Mutations in a nanobody against a putative addiction module antidote protein

The surface this nanobody covers combines the N-terminal stretch of a putative addiction module antidote protein from Gammaproteobacteria with a helical face of aromatic, aliphatic and polar side chains. All structures and verdicts on binding here come from calculation, not experiment.

Target sequence: MKTQQFDVSKYLDNDEMIAEYLKVAIEENDMSYFMLALGNVAKAKGMTQIAKDTGLGRESLYKAISGASQPKLDTVSKILNAIGLSLDIKQGSVSH

Starting nanobody: EVQLVESGGGLVQAGGSLRLSCVASGITGNLLFMAWYRQPPGNERDWVATIELFLKFYADSVKGRFTVSRDNAKNTLYLQMNSLEPEDTATYYCWDEYRKIWGQGTLVTVSS

In silico complex, binder last:
């Protein structure tokens, strides 16, 4: 009997939930956490399809979403576009 | 060195409650992708609960009885266990999905 293991990607099947999930992850000011969250979303959407849509090799995609690397902004943008999202610039708080 | 240390286990009678803690040391940043697993005597390690960002998930066997939470200021993950049953007897482990590390475990024994 195999150990029961949890896979959050099986629950990421709603585009609005996915967007909120990634928004909360990026607000933590640690790109590694964001990439782990993005990896869970990529797994939910299908790694083979994401690799095809982004033009990345599967190995390169895996490394980008592992949380242990810091991928290029272009790579992050391509993965987001492949899942129907895009980067946006929001004015932050300014301290004087 | 990053370490996870569980505590709060012990002997409790059926129907009782315990709160487990998992304290992380040697880390920078938050405990955003965490889980609890348990290993009953003579069995394999099974998933219990997960907290990822704002999302919480539970195994069917513990829904409504267990609550996972965290306190980022204290780098601590919690598992509140209510209405304990003898089948909840196990060594409980915390798991950090981001850092890929296990804690050492804390034994919970539920007597009838």
């Amino acid at each position: 009997m195999k150990t029961q293991q949890f896979d959050v990607s099986k629950y990421l099947d709603n585009d609005e939930m996915i967007a909120e999930y990634l928004k909360v992850a990026i607000e933590e000011n640690d790109m590694s956490y964001f990439m782990l969250a993005l990896g869970n979303v990529a797994k939910a959407k299908g790694m083979t399809q994401i690799a095809k849509d982004t033009g990345l090799g599967r190995e390169s995609l895996y490394k980008a979403i592992s949380g242990a690397s810091q991928p290029k902004l272009d790579t992050v943008s391509k993965i987001l576009n492949a899942i129907g999202l895009s980067l946006d610039i929001k004015q932050g708080s300014v301290s004087h | 060195e990053v370490q996870l240390v569980e505590s709060g286990g012990g002997l409790v009678q059926a129907g009782g409650s315990l709160r487990l803690s998992c304290v992380a040391s040697g880390i920078t940043g938050n405990l955003l992708f965490m889980a609890w697993y348990r290993q009953p005597p003579g069995n394999e390690r099974d998933w219990v609960a997960t907290i990822e960002l704002f999302l919480k998930f539970y195994a069917d066997s513990v829904k409504g009885r267990f609550t996972v939470s965290r306190d980022n200021a204290k780098n601590t993950l919690y598992l509140q266990m209510n209405s304990l049953e003898p089948e909840d007897t196990a060594t409980y482990y915390c798991w950090d999905e981001y850092r890929k590390i296990w804690g050492q475990g804390t034994l919970v024994t539920v007597s009838s």

Numbering is sequential along each chain, without an antibody scheme. Initially, binder CDR2 lies against target F6, V8, Y11 and the helix bearing Y21 and V24, while CDR1 and CDR3 gather around target Y33 and L36. Each mutant is made from the baseline, the best design so far, and compared with it. Mutated positions always belong to the binder.

1. The first mutant combines L53S in CDR2 with Y98T in CDR3. L53 rests against target Y21, V24 and A25, and Y98 against target S32, Y33, L36 and G67. The pair is computed to be unfavorable and is discarded. No reliable pose emerges. Both replacements are small and polar and probably leave hydrophobic surface uncovered, but their effects cannot be separated.

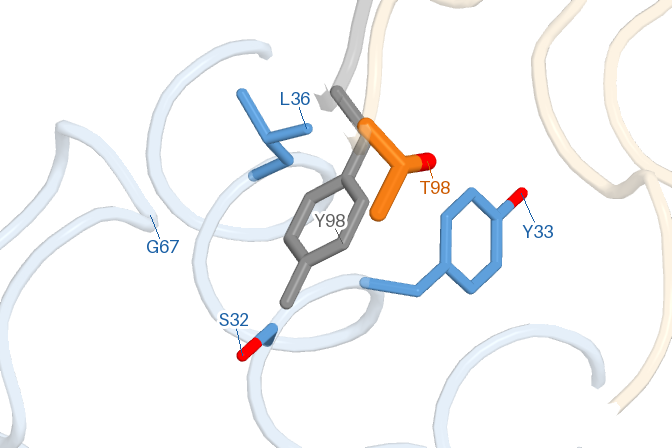
Y98T beside target S32, Y33, L36 and G67, with the old side chain gray, the new one orange and target residues blue. Dashes in these pictures mark polar contacts in a single prediction; some don't hold up in repeat predictions, and the text doesn't count them.

2. E52D shortens a CDR2 carboxylate that touches target V8 and hydrogen-bonds to target Y21 and N40. The calculation favors it, and it becomes the baseline. The aspartate bonds to target Y21 and Y33, and binder L53 extends to target E28 and Y33. Binder F33 trades target Y33 and A37 for V8, while binder N30 loses a backbone hydrogen bond. The shorter acid may fit better between the tyrosine hydroxyls, letting its neighbors resettle.

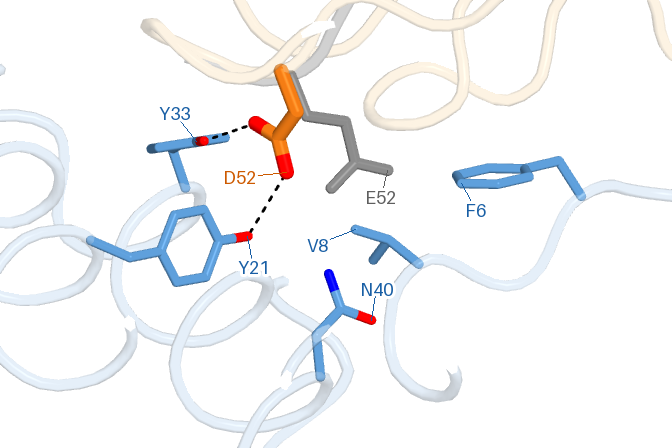
E52D with target V8, Y21, Y33 and N40.

3. T50I alters a CDR2 threonine lying against target F6, and E97P a CDR3 glutamate that only grazes target Q5. The predicted effect is neutral, so neither is kept. Isoleucine still meets F6 and proline finds no stable partner. Framework Y37 shifts its hydrogen bond from the target's F6 backbone to that of Q4, and binder L53 and F57 lose target E28 and V8, respectively. The two mutations could be individually neutral or could offset each other.

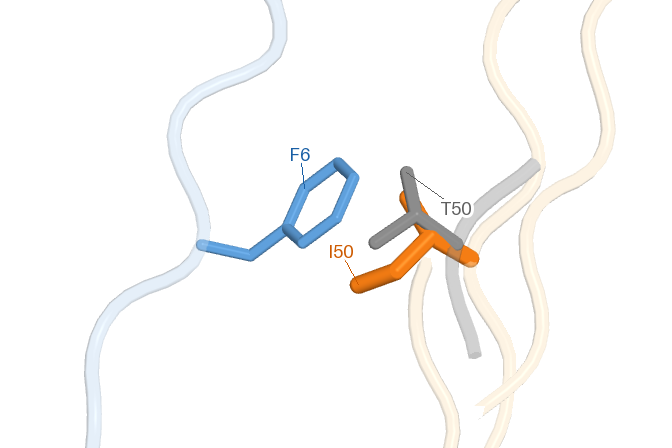
T50I next to target F6.

4. F57D removes a CDR2 ring that contacts target F6, V8 and Y11. It is predicted to be tolerated, without displacing the baseline. Aspartate loses V8 but stays against F6 and Y11, adding a hydrogen bond to Y11 and a salt bridge to target K10. These polar gains plausibly repay the lost hydrophobic contact, although contacts also shift elsewhere.

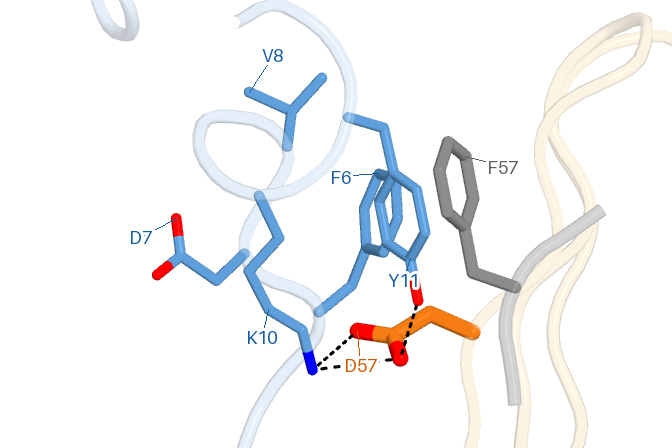
F57D among target F6, V8, K10 and Y11.

5. N30P replaces the CDR1 asparagine that hydrogen-bonds to target E28, and F54D the CDR2 ring covering target E20, Y21 and V24. The mutant is strongly disfavored by the calculation and is dropped. Its placement on the target is uncertain. Proline cannot donate the hydrogen bond, and aspartate would bring negative charge near E20; either could be responsible.

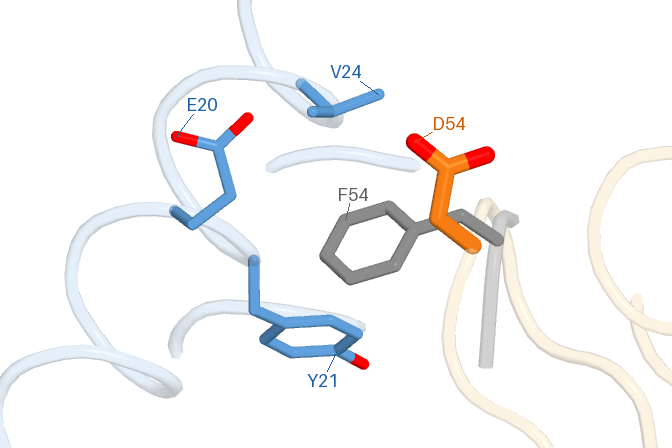
F54D near target E20, Y21 and V24.

6. E97Q removes the charge from the glutamate that skims target Q5. The computed outcome is essentially unchanged, and the baseline stands. Glutamine merely brushes target F6, and binder Y98 loses its packing against target D30. Position 97 seems too peripheral in this pose for its charge to matter much.

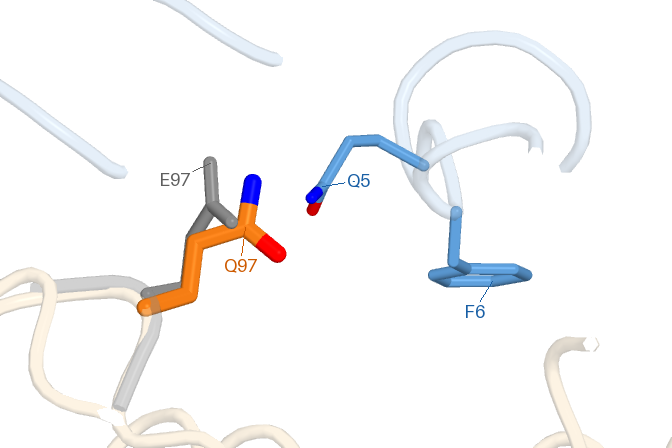
E97Q alongside target Q5 and F6.

7. F57V puts a small branched side chain in place of the ring that meets target F6, V8 and Y11. The predicted effect is negative, so phenylalanine stays. Valine retains F6 and Y11 but falls short of V8, apparently without the polar compensation that aspartate obtains.

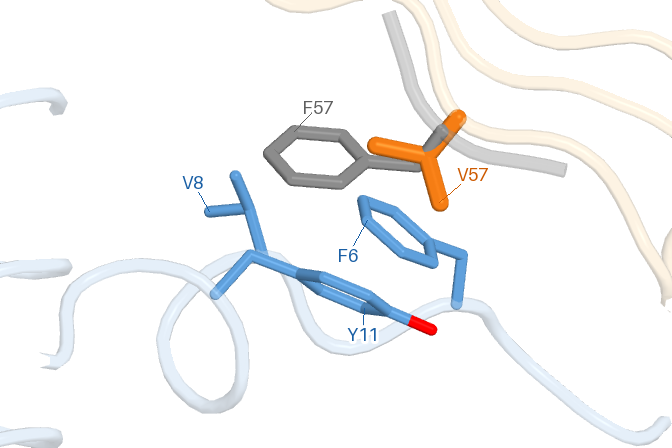
F57V with target F6, V8 and Y11.

8. F57H offers the same target patch of F6, V8 and Y11 a smaller, more polar ring. This mutation is computed to be unfavorable and is not retained. Histidine also misses V8, and binder L53 loses target E28. Aromatic character alone appears insufficient without phenylalanine's size and hydrophobicity.

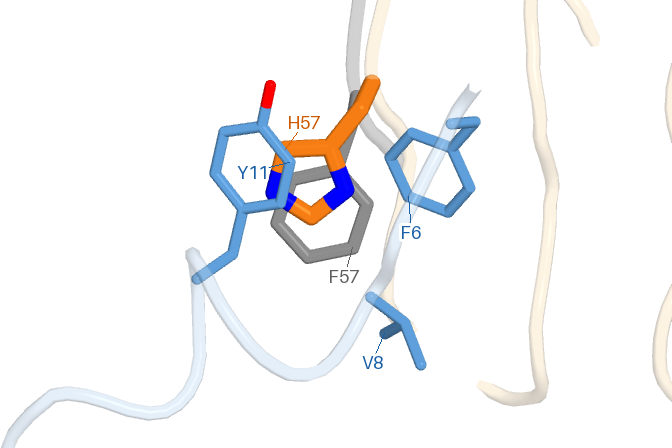
F57H with target F6, V8 and Y11.

9. F33T in CDR1 is paired with L53N. In the baseline, F33 touches target V8 and L36, while L53 spans target Y21, V24, A25, E28 and Y33. The combination is predicted to be severely damaging and is rejected. The complex cannot be modelled with confidence. Stripping hydrophobic bulk from central positions is a likely cause, though neither mutation is tested alone.

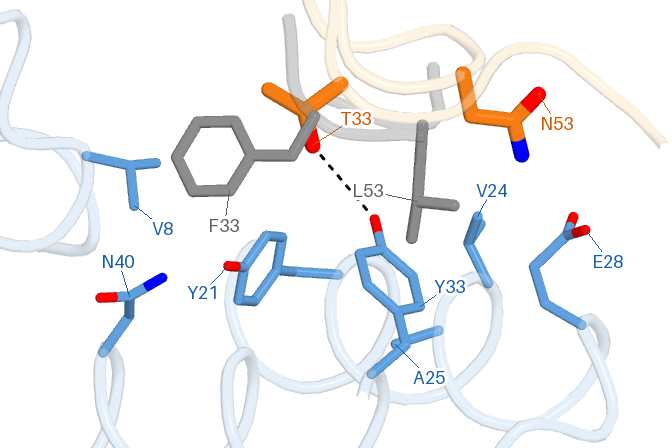
L53N and F33T amid target V8, Y21, V24, A25, E28 and Y33.

10. L32G deletes a CDR1 side chain that leans on target E28 and Y33. The calculation disfavors it, leaving the baseline intact. No dependable pose is found. Glycine probably uncovers the target tyrosine and may also loosen the loop.

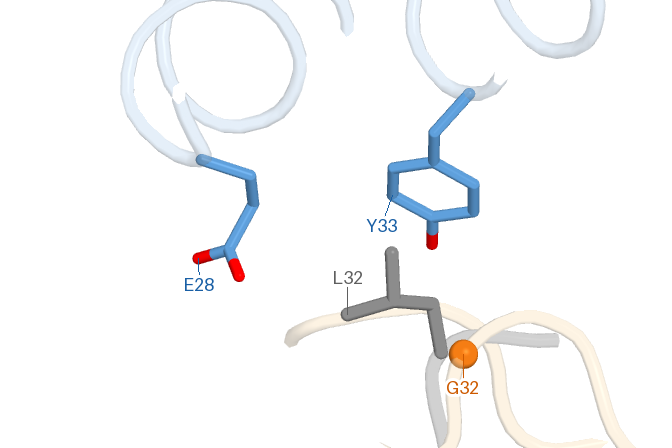
L32G beside target E28 and Y33.

11. F57E places a longer acid where phenylalanine contacts target F6, V8 and Y11. Its predicted effect is negative, and it is set aside. Like aspartate, glutamate pairs with target K10 and hydrogen-bonds to Y11, but it abandons F6 as well as V8. Binder F54 gains target M17, while binder F33 loses target L36. The salt bridge seems to compensate only when contact with F6 survives.

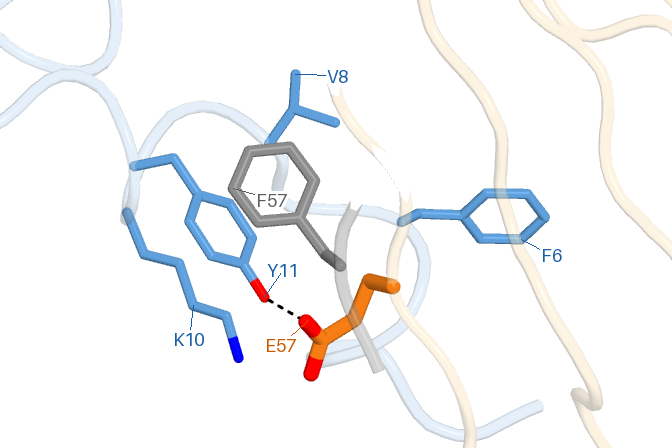
F57E among target F6, V8, K10 and Y11.

12. L55A trims a CDR2 leucine touching target M17 and Y21, while E97D shortens the glutamate at the fringe of target Q5. Together they are computed to be highly unfavorable, and neither is kept. The model gives no trustworthy pose. Because position 97 accepts glutamine, the lost leucine is the likelier cause, but this mutant does not isolate it.

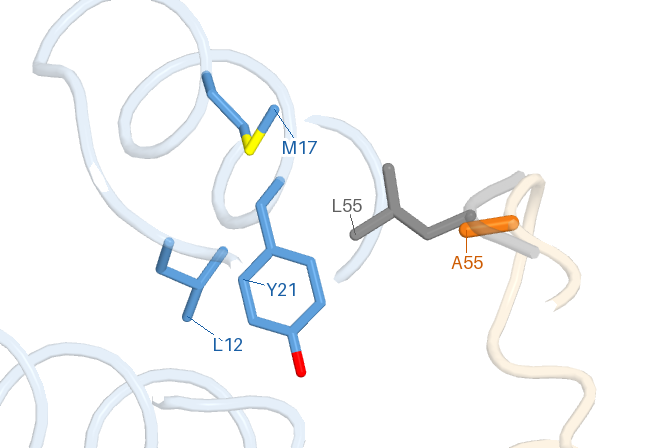
L55A near target L12, M17 and Y21.

13. L53K introduces a positive charge where leucine sits against target Y21, V24, A25, E28 and Y33. It is predicted to be very damaging, so leucine remains. No convincing pose results. Despite the nearby E28, this site is largely nonpolar, and burying a charge there is presumably costly. The earlier serine and asparagine mutants are consistent with a need for hydrophobicity.

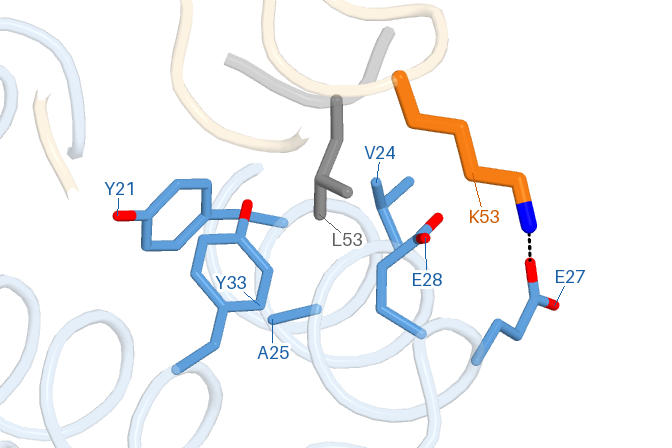
L53K with target Y21, V24, A25, E28 and Y33.

14. D52I replaces the aspartate bonded to target Y21 and Y33. Alongside it, Y98A removes a ring that hydrogen-bonds to target D30 and contacts target S32, Y33 and L36. The calculation heavily disfavors the pair, which is discarded. The binding mode is unresolved. Isoleucine cannot accept hydrogen bonds from the tyrosines and alanine covers little surface, so both may contribute.

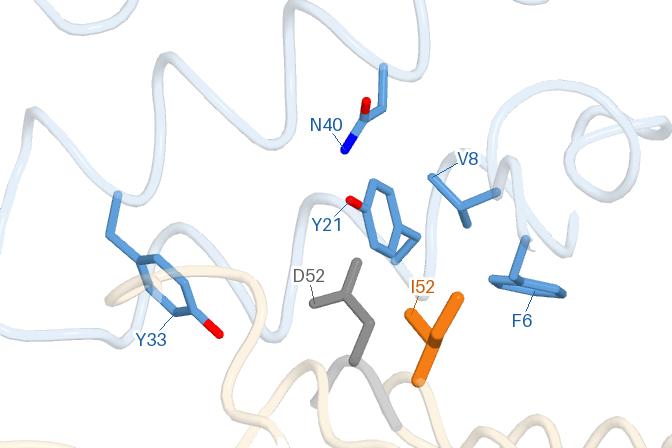
D52I with target V8, Y21, Y33 and N40.

15. Y98L exchanges that same tyrosine, with its bond to target D30 and its contacts with target S32, Y33 and L36, for an aliphatic residue. The mutation is predicted to be advantageous and joins E52D in the baseline. Leucine gives up D30 but keeps the other partners. The hydrogen bond thus looks dispensable; leucine may fit this patch more snugly while supplying bulk that threonine and alanine lack.

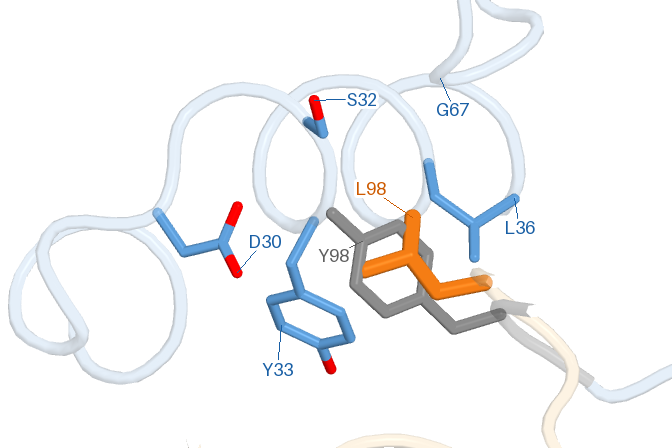
Y98L beside target D30, S32, Y33 and L36.

16. N30K replaces the hydrogen-bond donor to target E28, and D52L the acceptor for target Y21 and Y33. The predicted effect is strongly negative, and the baseline holds. The mutant cannot be placed reliably. As with isoleucine, a nonpolar residue at 52 would leave the tyrosine hydroxyls without their partner, although the lysine may share the blame.

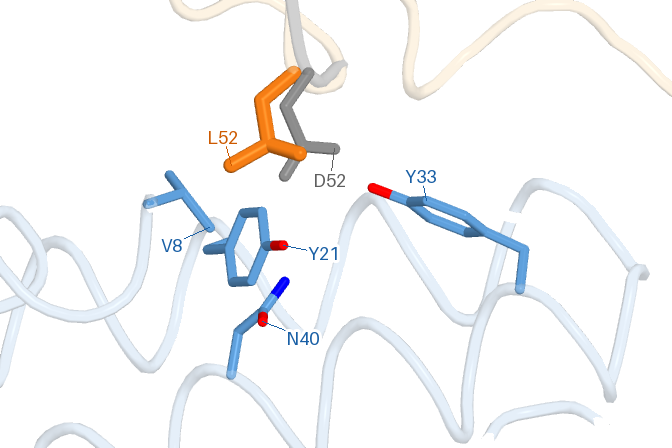
D52L, with the mutant laid onto the earlier design's pose, near target V8, Y21, Y33 and N40.

17. F33Y adds a hydroxyl to the binder ring now touching target V8 and Y33, and T50V makes the side chain against target F6 nonpolar. The pair is computed to be highly favorable, and both enter the baseline. The new tyrosine keeps only V8, and valine stays on F6. In the framework, E44 now touches target K2, while R45 forms a backbone hydrogen bond with K2 and also bonds to target T3. Valine may suit F6 better than threonine, but the local contacts do not explain so large a gain, and neither mutation can be credited alone.

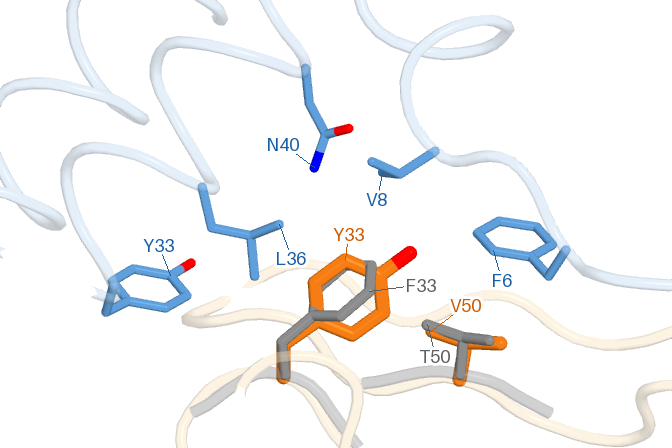
F33Y and T50V with target F6, V8, Y33, L36 and N40.

18. Y33R substitutes arginine for the binder tyrosine resting on target V8. This is disfavored by the calculation, and tyrosine is retained. Arginine keeps V8, reaches target L36 and hydrogen-bonds to target Y21 and N40. Binder W47 gains target Y11, while binder L98 loses target S32. The added contacts may not repay the cost of partly burying a flexible, charged side chain.

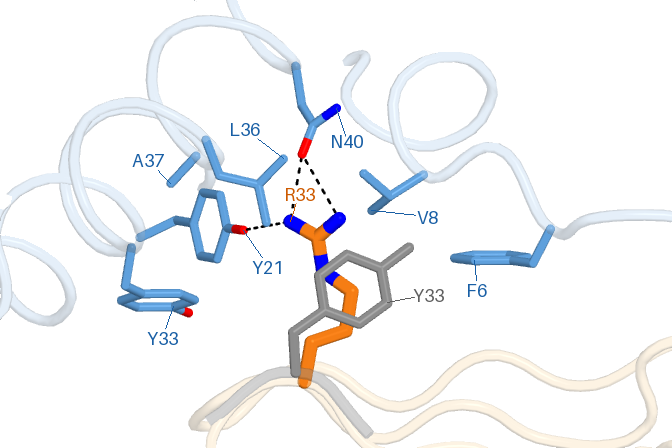
Y33R with target V8, Y21, L36 and N40.

The best design overall is mutant 17, carrying F33Y, T50V, E52D and Y98L. Its interface is modelled with confidence, and it is predicted to be far more favorable than the start.

Final nanobody: EVQLVESGGGLVQAGGSLRLSCVASGITGNLLYMAWYRQPPGNERDWVAVIDLFLKFYADSVKGRFTVSRDNAKNTLYLQMNSLEPEDTATYYCWDELRKIWGQGTLVTVSS

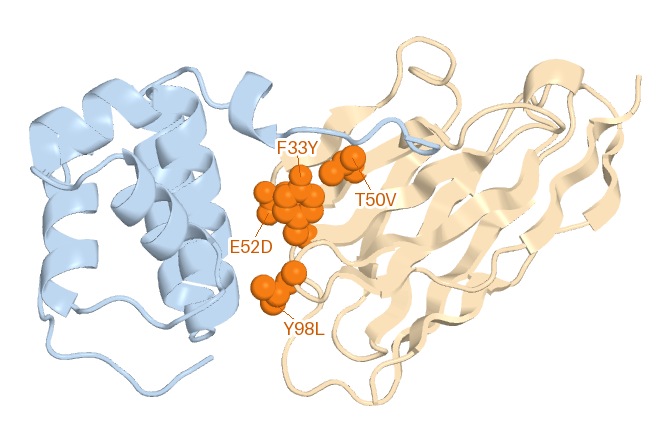
The final complex, with the target pale blue, the binder pale orange and side chains that differ from the start as orange spheres.

Against this target, the predictions favor hydrophobic coverage around a short acidic anchor. Binder D52 bonds to target Y21 and Y33, while binder L53, F54 and L55 cover the helix around Y21. Binder L32 and L98 contact target Y33, and binder N30 bonds to target E28. Target F6 and V8 are best served by binder F57 together with V50 and tyrosine at 33, although aspartate at 57 is tolerated. Framework Y37, E44 and R45 hold the target's N-terminal stretch, whereas binder position 97 appears permissive.

The calculations argue against lysine at binder position 53, glycine at 32, arginine at 33, and valine, histidine or glutamate at 57. With less certainty, because the evidence comes from paired mutations, they also discourage nonpolar residues at 52, proline or lysine at 30, and small or polar replacements at 33, 53, 54, 55 and 98.